The target is general odorant-binding protein 83a-like from Chalcidoidea.

Target sequence: MDIDGLKNMVKPMSKSCKSKTGVSDELVQGTHNGEFPRDRKLMCYFKCISVLLKIMNKQGEVNTKTVENQINILANDEVAPRLKEVAKLCYETVERNEDACEYALDLAYCTFTKDSSVYFLP

Starting antibody Fv, with each chain numbered sequentially: VH: EVQLVQSGAEVKKPGESLKISCKGSGYKLKKIHIGWVRQMPGKGLEWMGIINIFDSDTRYSPSFQGQVTISADKSISTAYLQWSSLKASDTAMYYCARVYRRYRRLTFWGQGTLVTVSS VL: DIVMTQSPDSLAVSLGERATINCKSSQSLFSPKYRQDALAWYQQKPGQPPKLLIYWNSTRRSGVPDRFSGSGSGTDFTLTISSLQAEDVAVYYCQQILSLTLTFGQGTKVEIK

Predicted complex (target, then binder):
Amino acid sequence: MDIDGLKNMVKPMSKSCKSKTGVSDELVQGTHNGEFPRDRKLMCYFKCISVLLKIMNKQGEVNTKTVENQINILANDEVAPRLKEVAKLCYETVERNEDACEYALDLAYCTFTKDSSVYFLP
Amino acid sequence: EVQLVQSGAEVKKPGESLKISCKGSGYKLKKIHIGWVRQMPGKGLEWMGIINIFDSDTRYSPSFQGQVTISADKSISTAYLQWSSLKASDTAMYYCARVYRRYRRLTFWGQGTLVTVSS
Amino acid sequence: DIVMTQSPDSLAVSLGERATINCKSSQSLFSPKYRQDALAWYQQKPGQPPKLLIYWNSTRRSGVPDRFSGSGSGTDFTLTISSLQAEDVAVYYCQQILSLTLTFGQGTKVEIK
């Protein structure tokens, strides 16, 4: 899938995670403008999506081989190398955090700041 | 889980040197920062400084700049706090803590090292 | 440096009653980047290291009982223990996490009346 395909695939996950966490649409849409506040609902929204995408387990652990495999399954040959590069960089630079919700938001923020063109979360 | 184990209590005389340690365990410790906090007897908490274990990037609180040395050995996941010449006023409990550098909150604490400096 | 001032210095409260600890900062702790007040609360029981209770003003750390809550904004903050338990006897510290030079309040000792 290209980036538009990935965005479409994530839409039902986003709807489910908004319902589960209670995060507002305003907060989620603000992330596309680089606004990642320490709102508990927003942080856990990113954890919810990360777990559904199988890039994070429920304990907040990230396995880099699993993430690479998910990217290879989901992304086409044009998008996959960019996603892998950003994922590796962000895994290495973002500090591991015991708060899985905050860690998920920090990983999403890193993805956005390093290459917003591959930020496919709604 | 991050665990921080500090070296044992020390009884010293003024003018002596001392190096105390904070050893971390946990799979991800090589990507963490360690901070040092002083607590003088019956007093509150005082921030001393922080070190990145892996590149030894160190920042001191202004009150402690030039008074102590903070260092690390990444091969054994250990941070150090060192005095070249102890004073009686250095008598305190010294804690190390895991610091999220961006957010600066102290998430995991060592058990403390009591340093007593007396004639 | 950001000066953190707690009140009262000590507090005696009956079991099951509400304990309220105030913390004032010399300047606003609001972080525009994170849209949150950069404040943490710690509990230190006798003979133990401090433990992080609350960060970002109102977020309880995992495992902290819900009787602990943080509130306030800007320069004025409050830690509330809604129903004091025997194990809550401790010294409580606020800490600003906005500045690179971290600072703590002087502490508030909570005792059973």
């Amino acid at each position: 899938m290209d980036i538009d395909g990935l965005k479409n695939m994530v839409k039902p996950m986003s709807k489910s995670c908004k319902s589960k966490t209670g995060v507002s649409d305003e907060l989620v849409q603000g992330t596309h403008n680089g606004e990642f506040p320490r709102d508990r609902k927003l942080m856990c929204y990113f954890k919810c999506i990360s777990v559904l995408l199988k890039i994070m387990n429920k304990q907040g652990e990230v396995n880099t081989k699993t993430v690479e495999n998910q990217i290879n399954i989901l992304a086409n040959d044009e998008v996959a190398p960019r996603l892998k590069e950003v994922a590796k960089l962000c895994y290495e630079t973002v500090e591991r955090n015991e708060d899985a919700c905050e860690y998920a938001l920090d990983l999403a923020y890193c993805t956005f700041t390093k290459d917003s063109s591959v930020y496919f979360l709604p | 889980e991050v665990q921080l184990v500090q070296s044992g209590a020390e009884v010293k005389k003024p003018g002596e040197s001392l190096k105390i340690s904070c050893k971390g365990s946990g799979y991800k410790l090589k990507k963490i920062h360690i901070g040092w906090v002083r607590q003088m007897p019956g007093k509150g908490l005082e921030w001393m400084g922080i070190i990145n274990i892996f590149d030894s990037d160190t920042r001191y609180s202004p009150s402690f700049q030039g008074q102590v040395t903070i260092s690390a050995d990444k091969s054994i996941s250990t941070a150090y706090l060192q005095w070249s010449s102890l004073k009686a006023s250095d008598t305190a409990m010294y804690y190390c803590a895991r610091v999220y550098r961006r957010y600066r909150r102290l998430t995991f604490w060592g058990q403390g090292t009591l340093v007593t400096v007396s004639s | 440096d950001i000066v953190m001032t707690q009140s009262p210095d000590s507090l005696a409260v009956s079991l099951g009653e509400r304990a309220t600890i105030n913390c004032k900062s010399s300047q606003s702790l609001f972080s525009p980047k994170y849209r949150q007040d950069a404040l943490a609360w710690y509990q230190q029981k006798p003979g133990q290291p401090p433990k992080l209770l609350i960060y970002w003003n109102s977020t309880r750390r995992s495992g902290v009982p819900d009787r602990f809550s943080g509130s306030g904004s800007g320069t004025d903050f409050t830690l509330t223990i809604s129903s004091l338990q025997a194990e809550d006897v401790a010294v409580y510290y606020c800490q600003q996490i906005l500045s690179l030079t971290l600072t703590f309040g002087q502490g508030t000792k909570v005792e059973i009346k």

All structures and outcomes here come from a predictive model, and real binding may differ.

The first candidate carries VL T59I, in CDR-L2, and is predicted to bind better than the starting design. Threonine rests against target R40, while isoleucine also reaches M43 in the same helical region, and VH Y100 gains contact with target E95. A larger nonpolar side chain plausibly suits the hydrocarbon parts of arginine and methionine. This candidate becomes the reference, the design on which further mutations are made and judged.

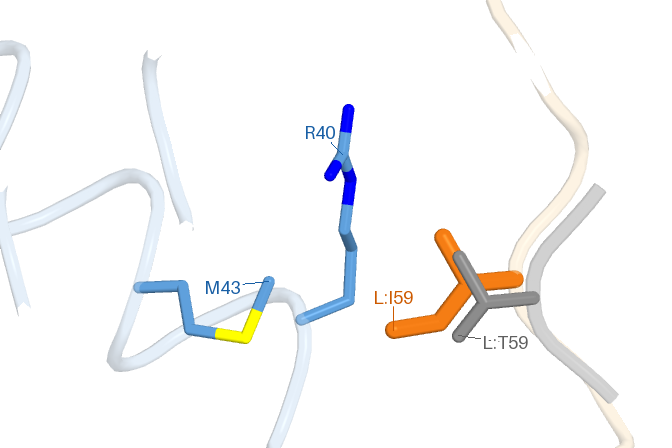
VL T59I beside target R40 and M43, with the old side chain gray, the new one orange and target residues blue. In every panel, a dashed line is a polar contact in that particular model; some don't hold up in repeat predictions, and the text doesn't count them.

Combining VH R102S and Y103V with VL Y34K and W56G makes the modelled interaction much weaker. The pose shifts. VH V103 lies against target N97, giving up the tyrosine's contacts with E102 and D106, and VL G56 loses the tryptophan's hold on R38 and E102. New bonds from VH S102 to the target R96 backbone and from VL K34 to D106 apparently cannot make up for three missing aromatic rings. The reference stays.

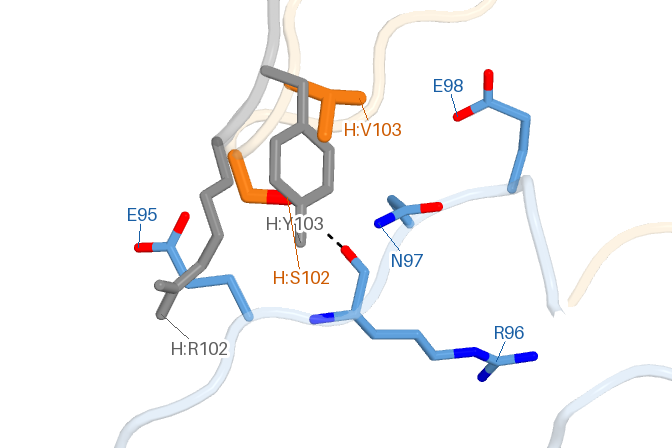
VH Y103V and R102S near target E95, R96, N97 and E98, with the old binder laid onto the new pose.

With VH R101Y and R102Q plus VL Y34H and R35K, the antibody is predicted to bind better. In CDR-H3, VH Q102 forms a backbone hydrogen bond to target E95, which the arginine only grazed, and Y101 preserves its own. In CDR-L1, VL H34 keeps the contacts with target R38, while K35 stays on P37 but lacks the salt bridge to E35. VH Y103 also settles against target D106. The added contacts may explain the gain, though no single mutation can be credited. All four enter the reference.

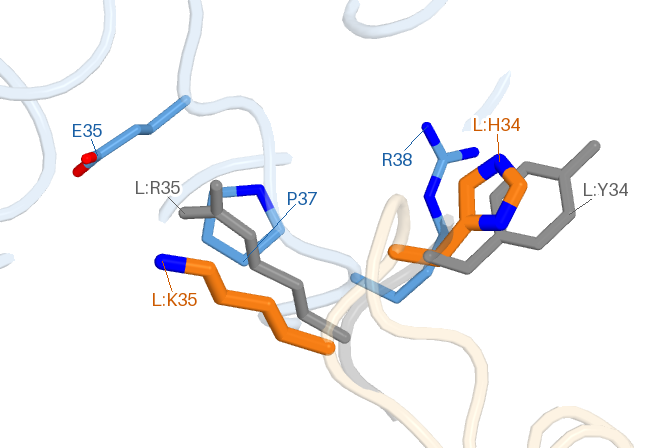
VL R35K and Y34H with target E35, P37 and R38.

The pair VL Q36R and I59V is predicted to bind much worse and is dropped. VL R36 adds a hydrogen bond to the backbone of target R38, but places one positive charge beside another. The shorter VL V59 loses target M43 and only skims R40 and D99. Either effect could be responsible.

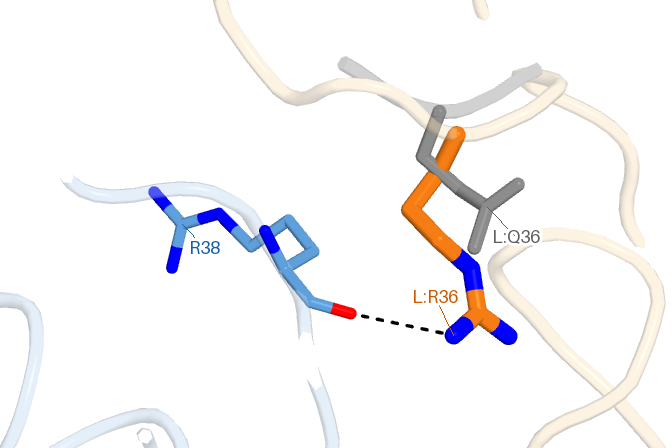
VL Q36R next to target R38.

For VL Y55Q with I59L, the modelled interaction gets much weaker. Framework residue VL Y55 lies against target D99 and hydrogen-bonds to it, whereas glutamine bonds to E102 instead. Nearby, VL H34 loses its backbone pairing with target R38, and K35 leaves P37. Since VL L59 still covers target R40 and M43, the missing tyrosine is the likelier cause. Neither mutation is kept.

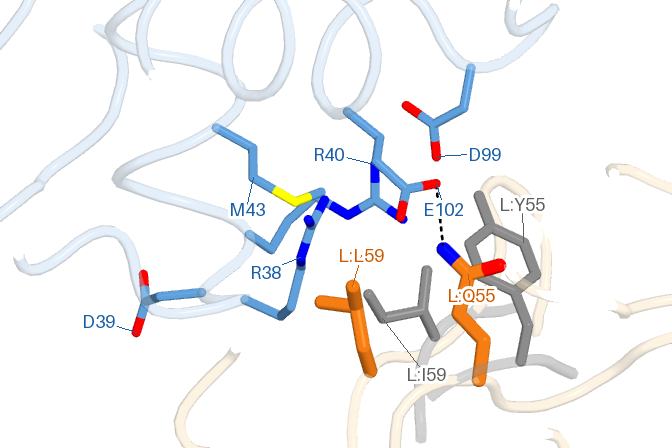
VL I59L and Y55Q among target R38, D39, R40, M43, D99 and E102.

VL K33F, in CDR-L1, is predicted to bind worse. Both side chains lie against target Y109, so the ring brings no new partner, and VL I59 slips off target M43. The contacts give no firm explanation, and lysine stays.

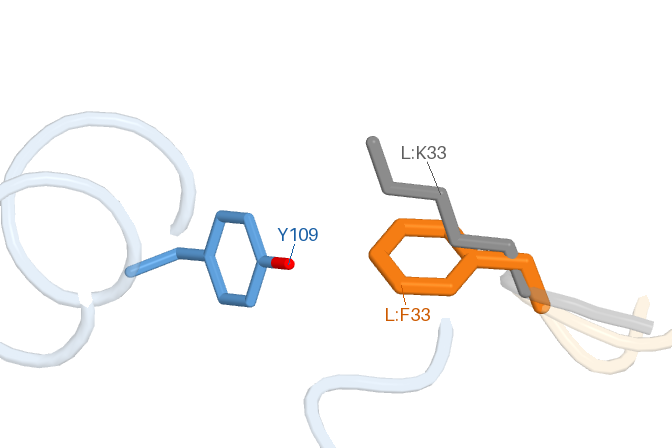
VL K33F beside target Y109.

VL Q36A leaves predicted binding about the same. Alanine still touches target R38, suggesting that the glutamine's amide contributes little. The reference keeps glutamine.

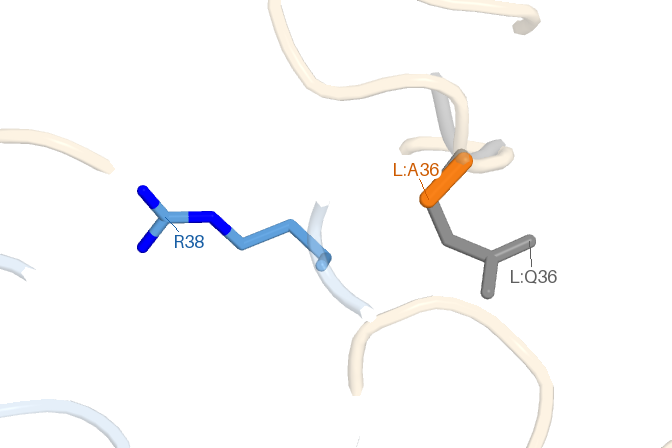
VL Q36A beside target R38.

Together, VH Y100H and R105K make the modelled interaction much weaker. VH H100 remains on target E95 and N97 but lacks the tyrosine's hydrogen bond to D106. VH K105 keeps the salt bridge to target E102 and loses the bond to N97, perhaps because lysine cannot span partners as arginine's broad guanidinium group does. Hydrogen bonds from VH Y103 to target R38 and from VL Y55 to D99 also disappear. The pair is set aside.

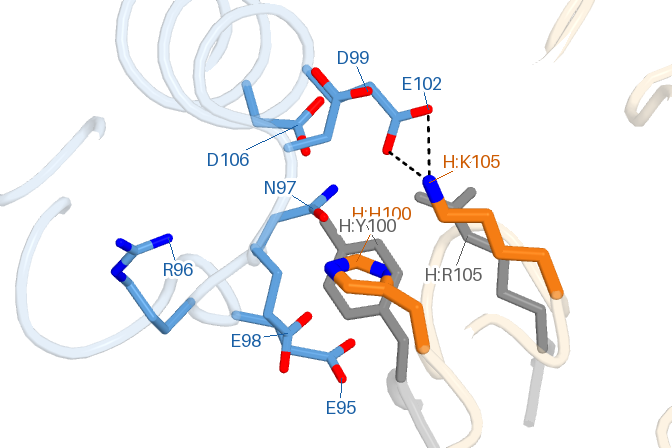
VH Y100H and R105K with target E95 through D99, E102 and D106.

A candidate carrying VH Y101H with VL H34Q, K35I and I59W is predicted to bind much worse. The contacts do not show why: the bonds to target E95 and R38 survive, VL I35 still meets P37, and VL W59 touches R38 as well as R40 and M43. Tryptophan may be too bulky here, but its effect is not isolated. The reference is unchanged.

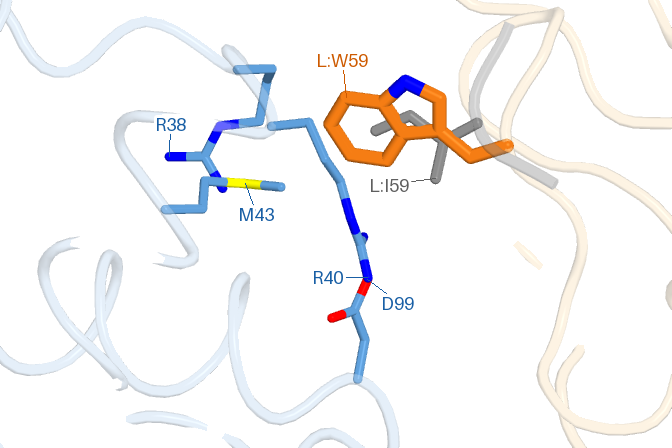
VL I59W with target R38, R40, M43 and D99.

VH Y100L, Y101P, Y103F and R105L give a much weaker modelled interaction and are discarded. The model cannot place this antibody reliably, so its contacts are unknown. The mutations strip CDR-H3 of groups that bond to target R38, N97, E102 and D106, and proline restricts the backbone. A greasy loop is probably a poor match for such a polar surface.

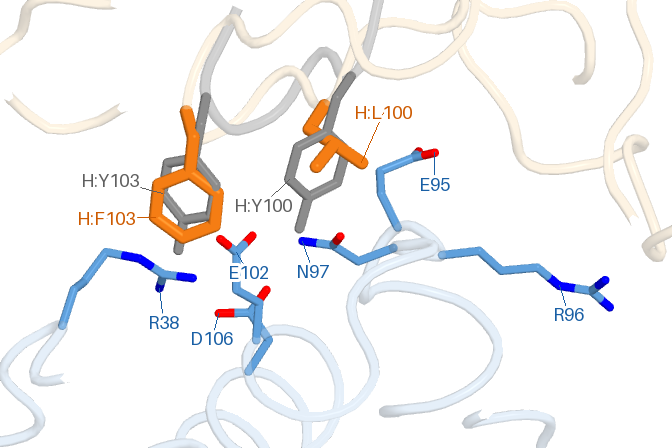
VH Y100L and Y103F with target R38, E95, R96, N97, E102 and D106.

When VL W56Y accompanies the reversion I59T, the antibody is predicted to bind much worse, again without a dependable pose. In the reference, VL W56 lies against target R38 and donates a hydrogen bond to E102, a double role that tyrosine may not reproduce. The starting design has a defined pose with VL T59, which casts suspicion on W56Y. The reference retains both residues.

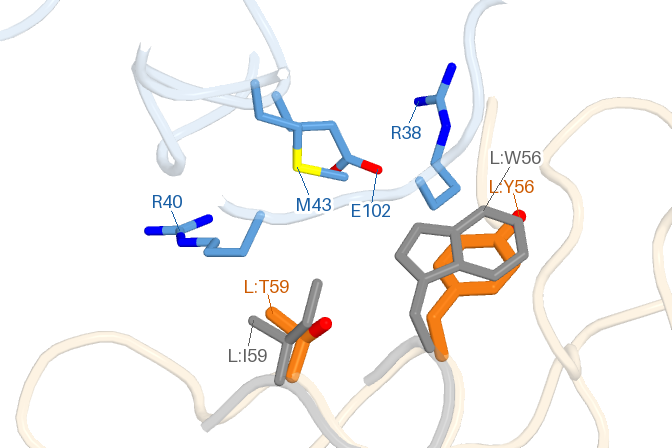
VL I59T and W56Y with target R38, R40, M43 and E102, the variant laid onto the reference pose.

The combination of VH Y103F with VL K33I, H34Y and K35R is predicted to bind worse. Lacking a hydroxyl, VH F103 touches target R38 but cannot hydrogen-bond to it or to D106. VL I33 loses target Y109, while Y34 maintains the R38 contacts. VL R35 restores the salt bridge to target E35, which apparently does not offset the losses. None of these is carried forward.

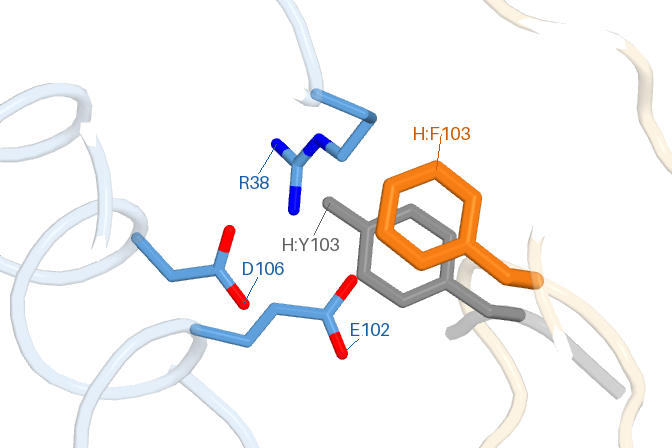
VH Y103F with target R38, E102 and D106.

Predicted binding hardly changes with the reversion VH Y101R. Both residues bond to target E95 through their backbone, which probably explains the tolerance. It also suggests that the earlier four-mutation gain came mainly from the other positions. Tyrosine remains.

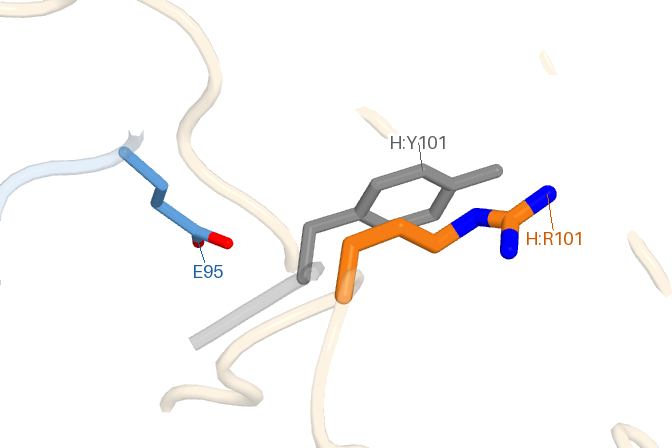
VH Y101R beside target E95.

VH Y100W makes the modelled interaction weaker. Tryptophan lies along target R96, N97 and E98 and bonds to the R96 backbone, but abandons the tyrosine's packing on E95 and its hydrogen bonds to N97 and D106. The larger ring seems to fit this loop less well and is not adopted.

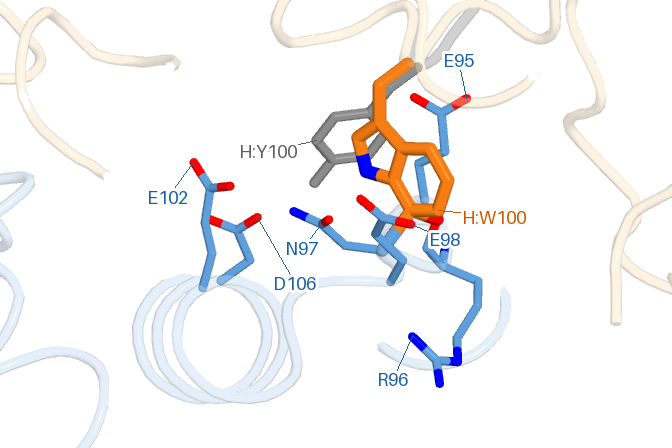
VH Y100W with target E95 through E98, E102 and D106.

VH Y100H paired with VL I97M is predicted to bind better. Histidine keeps the packing on target E95 and N97 without the tyrosine's hydrogen bonds, and VH F108 gains contact with E98. VL position 97, in CDR-L3, has no steady target contact before or after, so any effect there is probably indirect. The contacts do not settle which mutation helps, but histidine is tolerated, pointing to VH R105K as the likelier problem in the earlier pairing. This candidate becomes the reference.

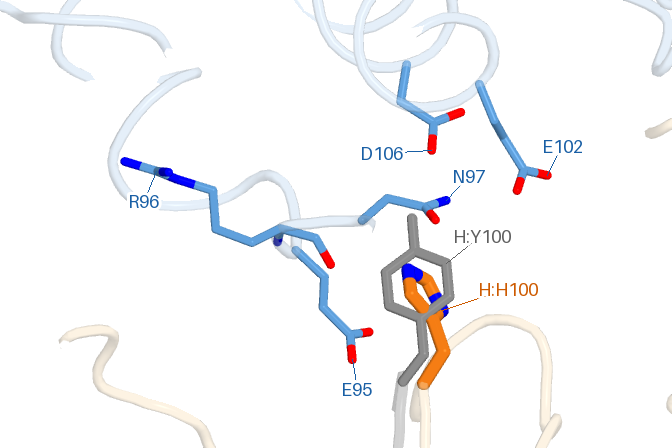
VH Y100H with target E95, R96, N97, E102 and D106.

With VH H100N and VL K35Y, the modelled interaction gets weaker. Asparagine only brushes target E95 and N97, suggesting that a ring fills this space better. VL Y35 still rests on target P37, but I59 loses R40. The reference stands.

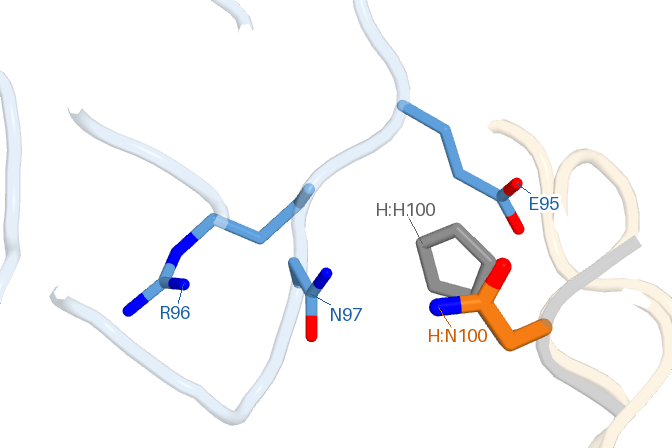
VH H100N with target E95, R96 and N97.

The best design carries VH Y100H, R101Y and R102Q with VL Y34H, R35K, T59I and I97M. It has a confidently modelled interface and is predicted to bind much better than the starting antibody.

Final sequence: VH: EVQLVQSGAEVKKPGESLKISCKGSGYKLKKIHIGWVRQMPGKGLEWMGIINIFDSDTRYSPSFQGQVTISADKSISTAYLQWSSLKASDTAMYYCARVHYQYRRLTFWGQGTLVTVSS VL: DIVMTQSPDSLAVSLGERATINCKSSQSLFSPKHKQDALAWYQQKPGQPPKLLIYWNSIRRSGVPDRFSGSGSGTDFTLTISSLQAEDVAVYYCQQMLSLTLTFGQGTKVEIK

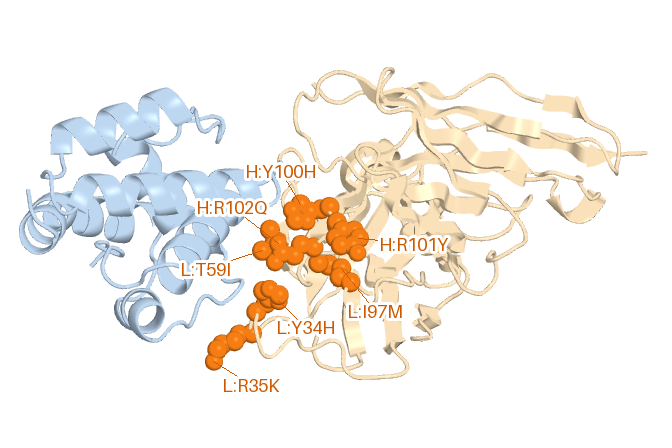
The final complex, with the target pale blue, the binder pale orange and side chains that differ from the start shown as orange spheres.

Against this target, the predictions favor a CDR-H3 that follows the E95 to E98 loop and bonds to the acidic helix residues E102 and D106. That means a modest ring at VH 100, backbone bonds to E95 from VH 101 and 102, a tyrosine hydroxyl at VH 103, and arginine at VH 105 linking target N97 and E102. On the light chain, they favor VL H34 and W56 against target R38, Y55 on D99, K33 on Y109 and I59 on R40, with the R61 salt bridge to E98 retained. VH 101 accepts tyrosine or arginine, and VL 36 glutamine or alanine.

The predictions disfavor tryptophan at VH 100 and phenylalanine at VL 33. With less certainty, because the mutations come in groups, they also argue against stripping polar groups from CDR-H3, replacing VL Y55 or W56, exchanging VL I59 for other hydrophobic residues, and placing arginine at VL 36 beside target R38.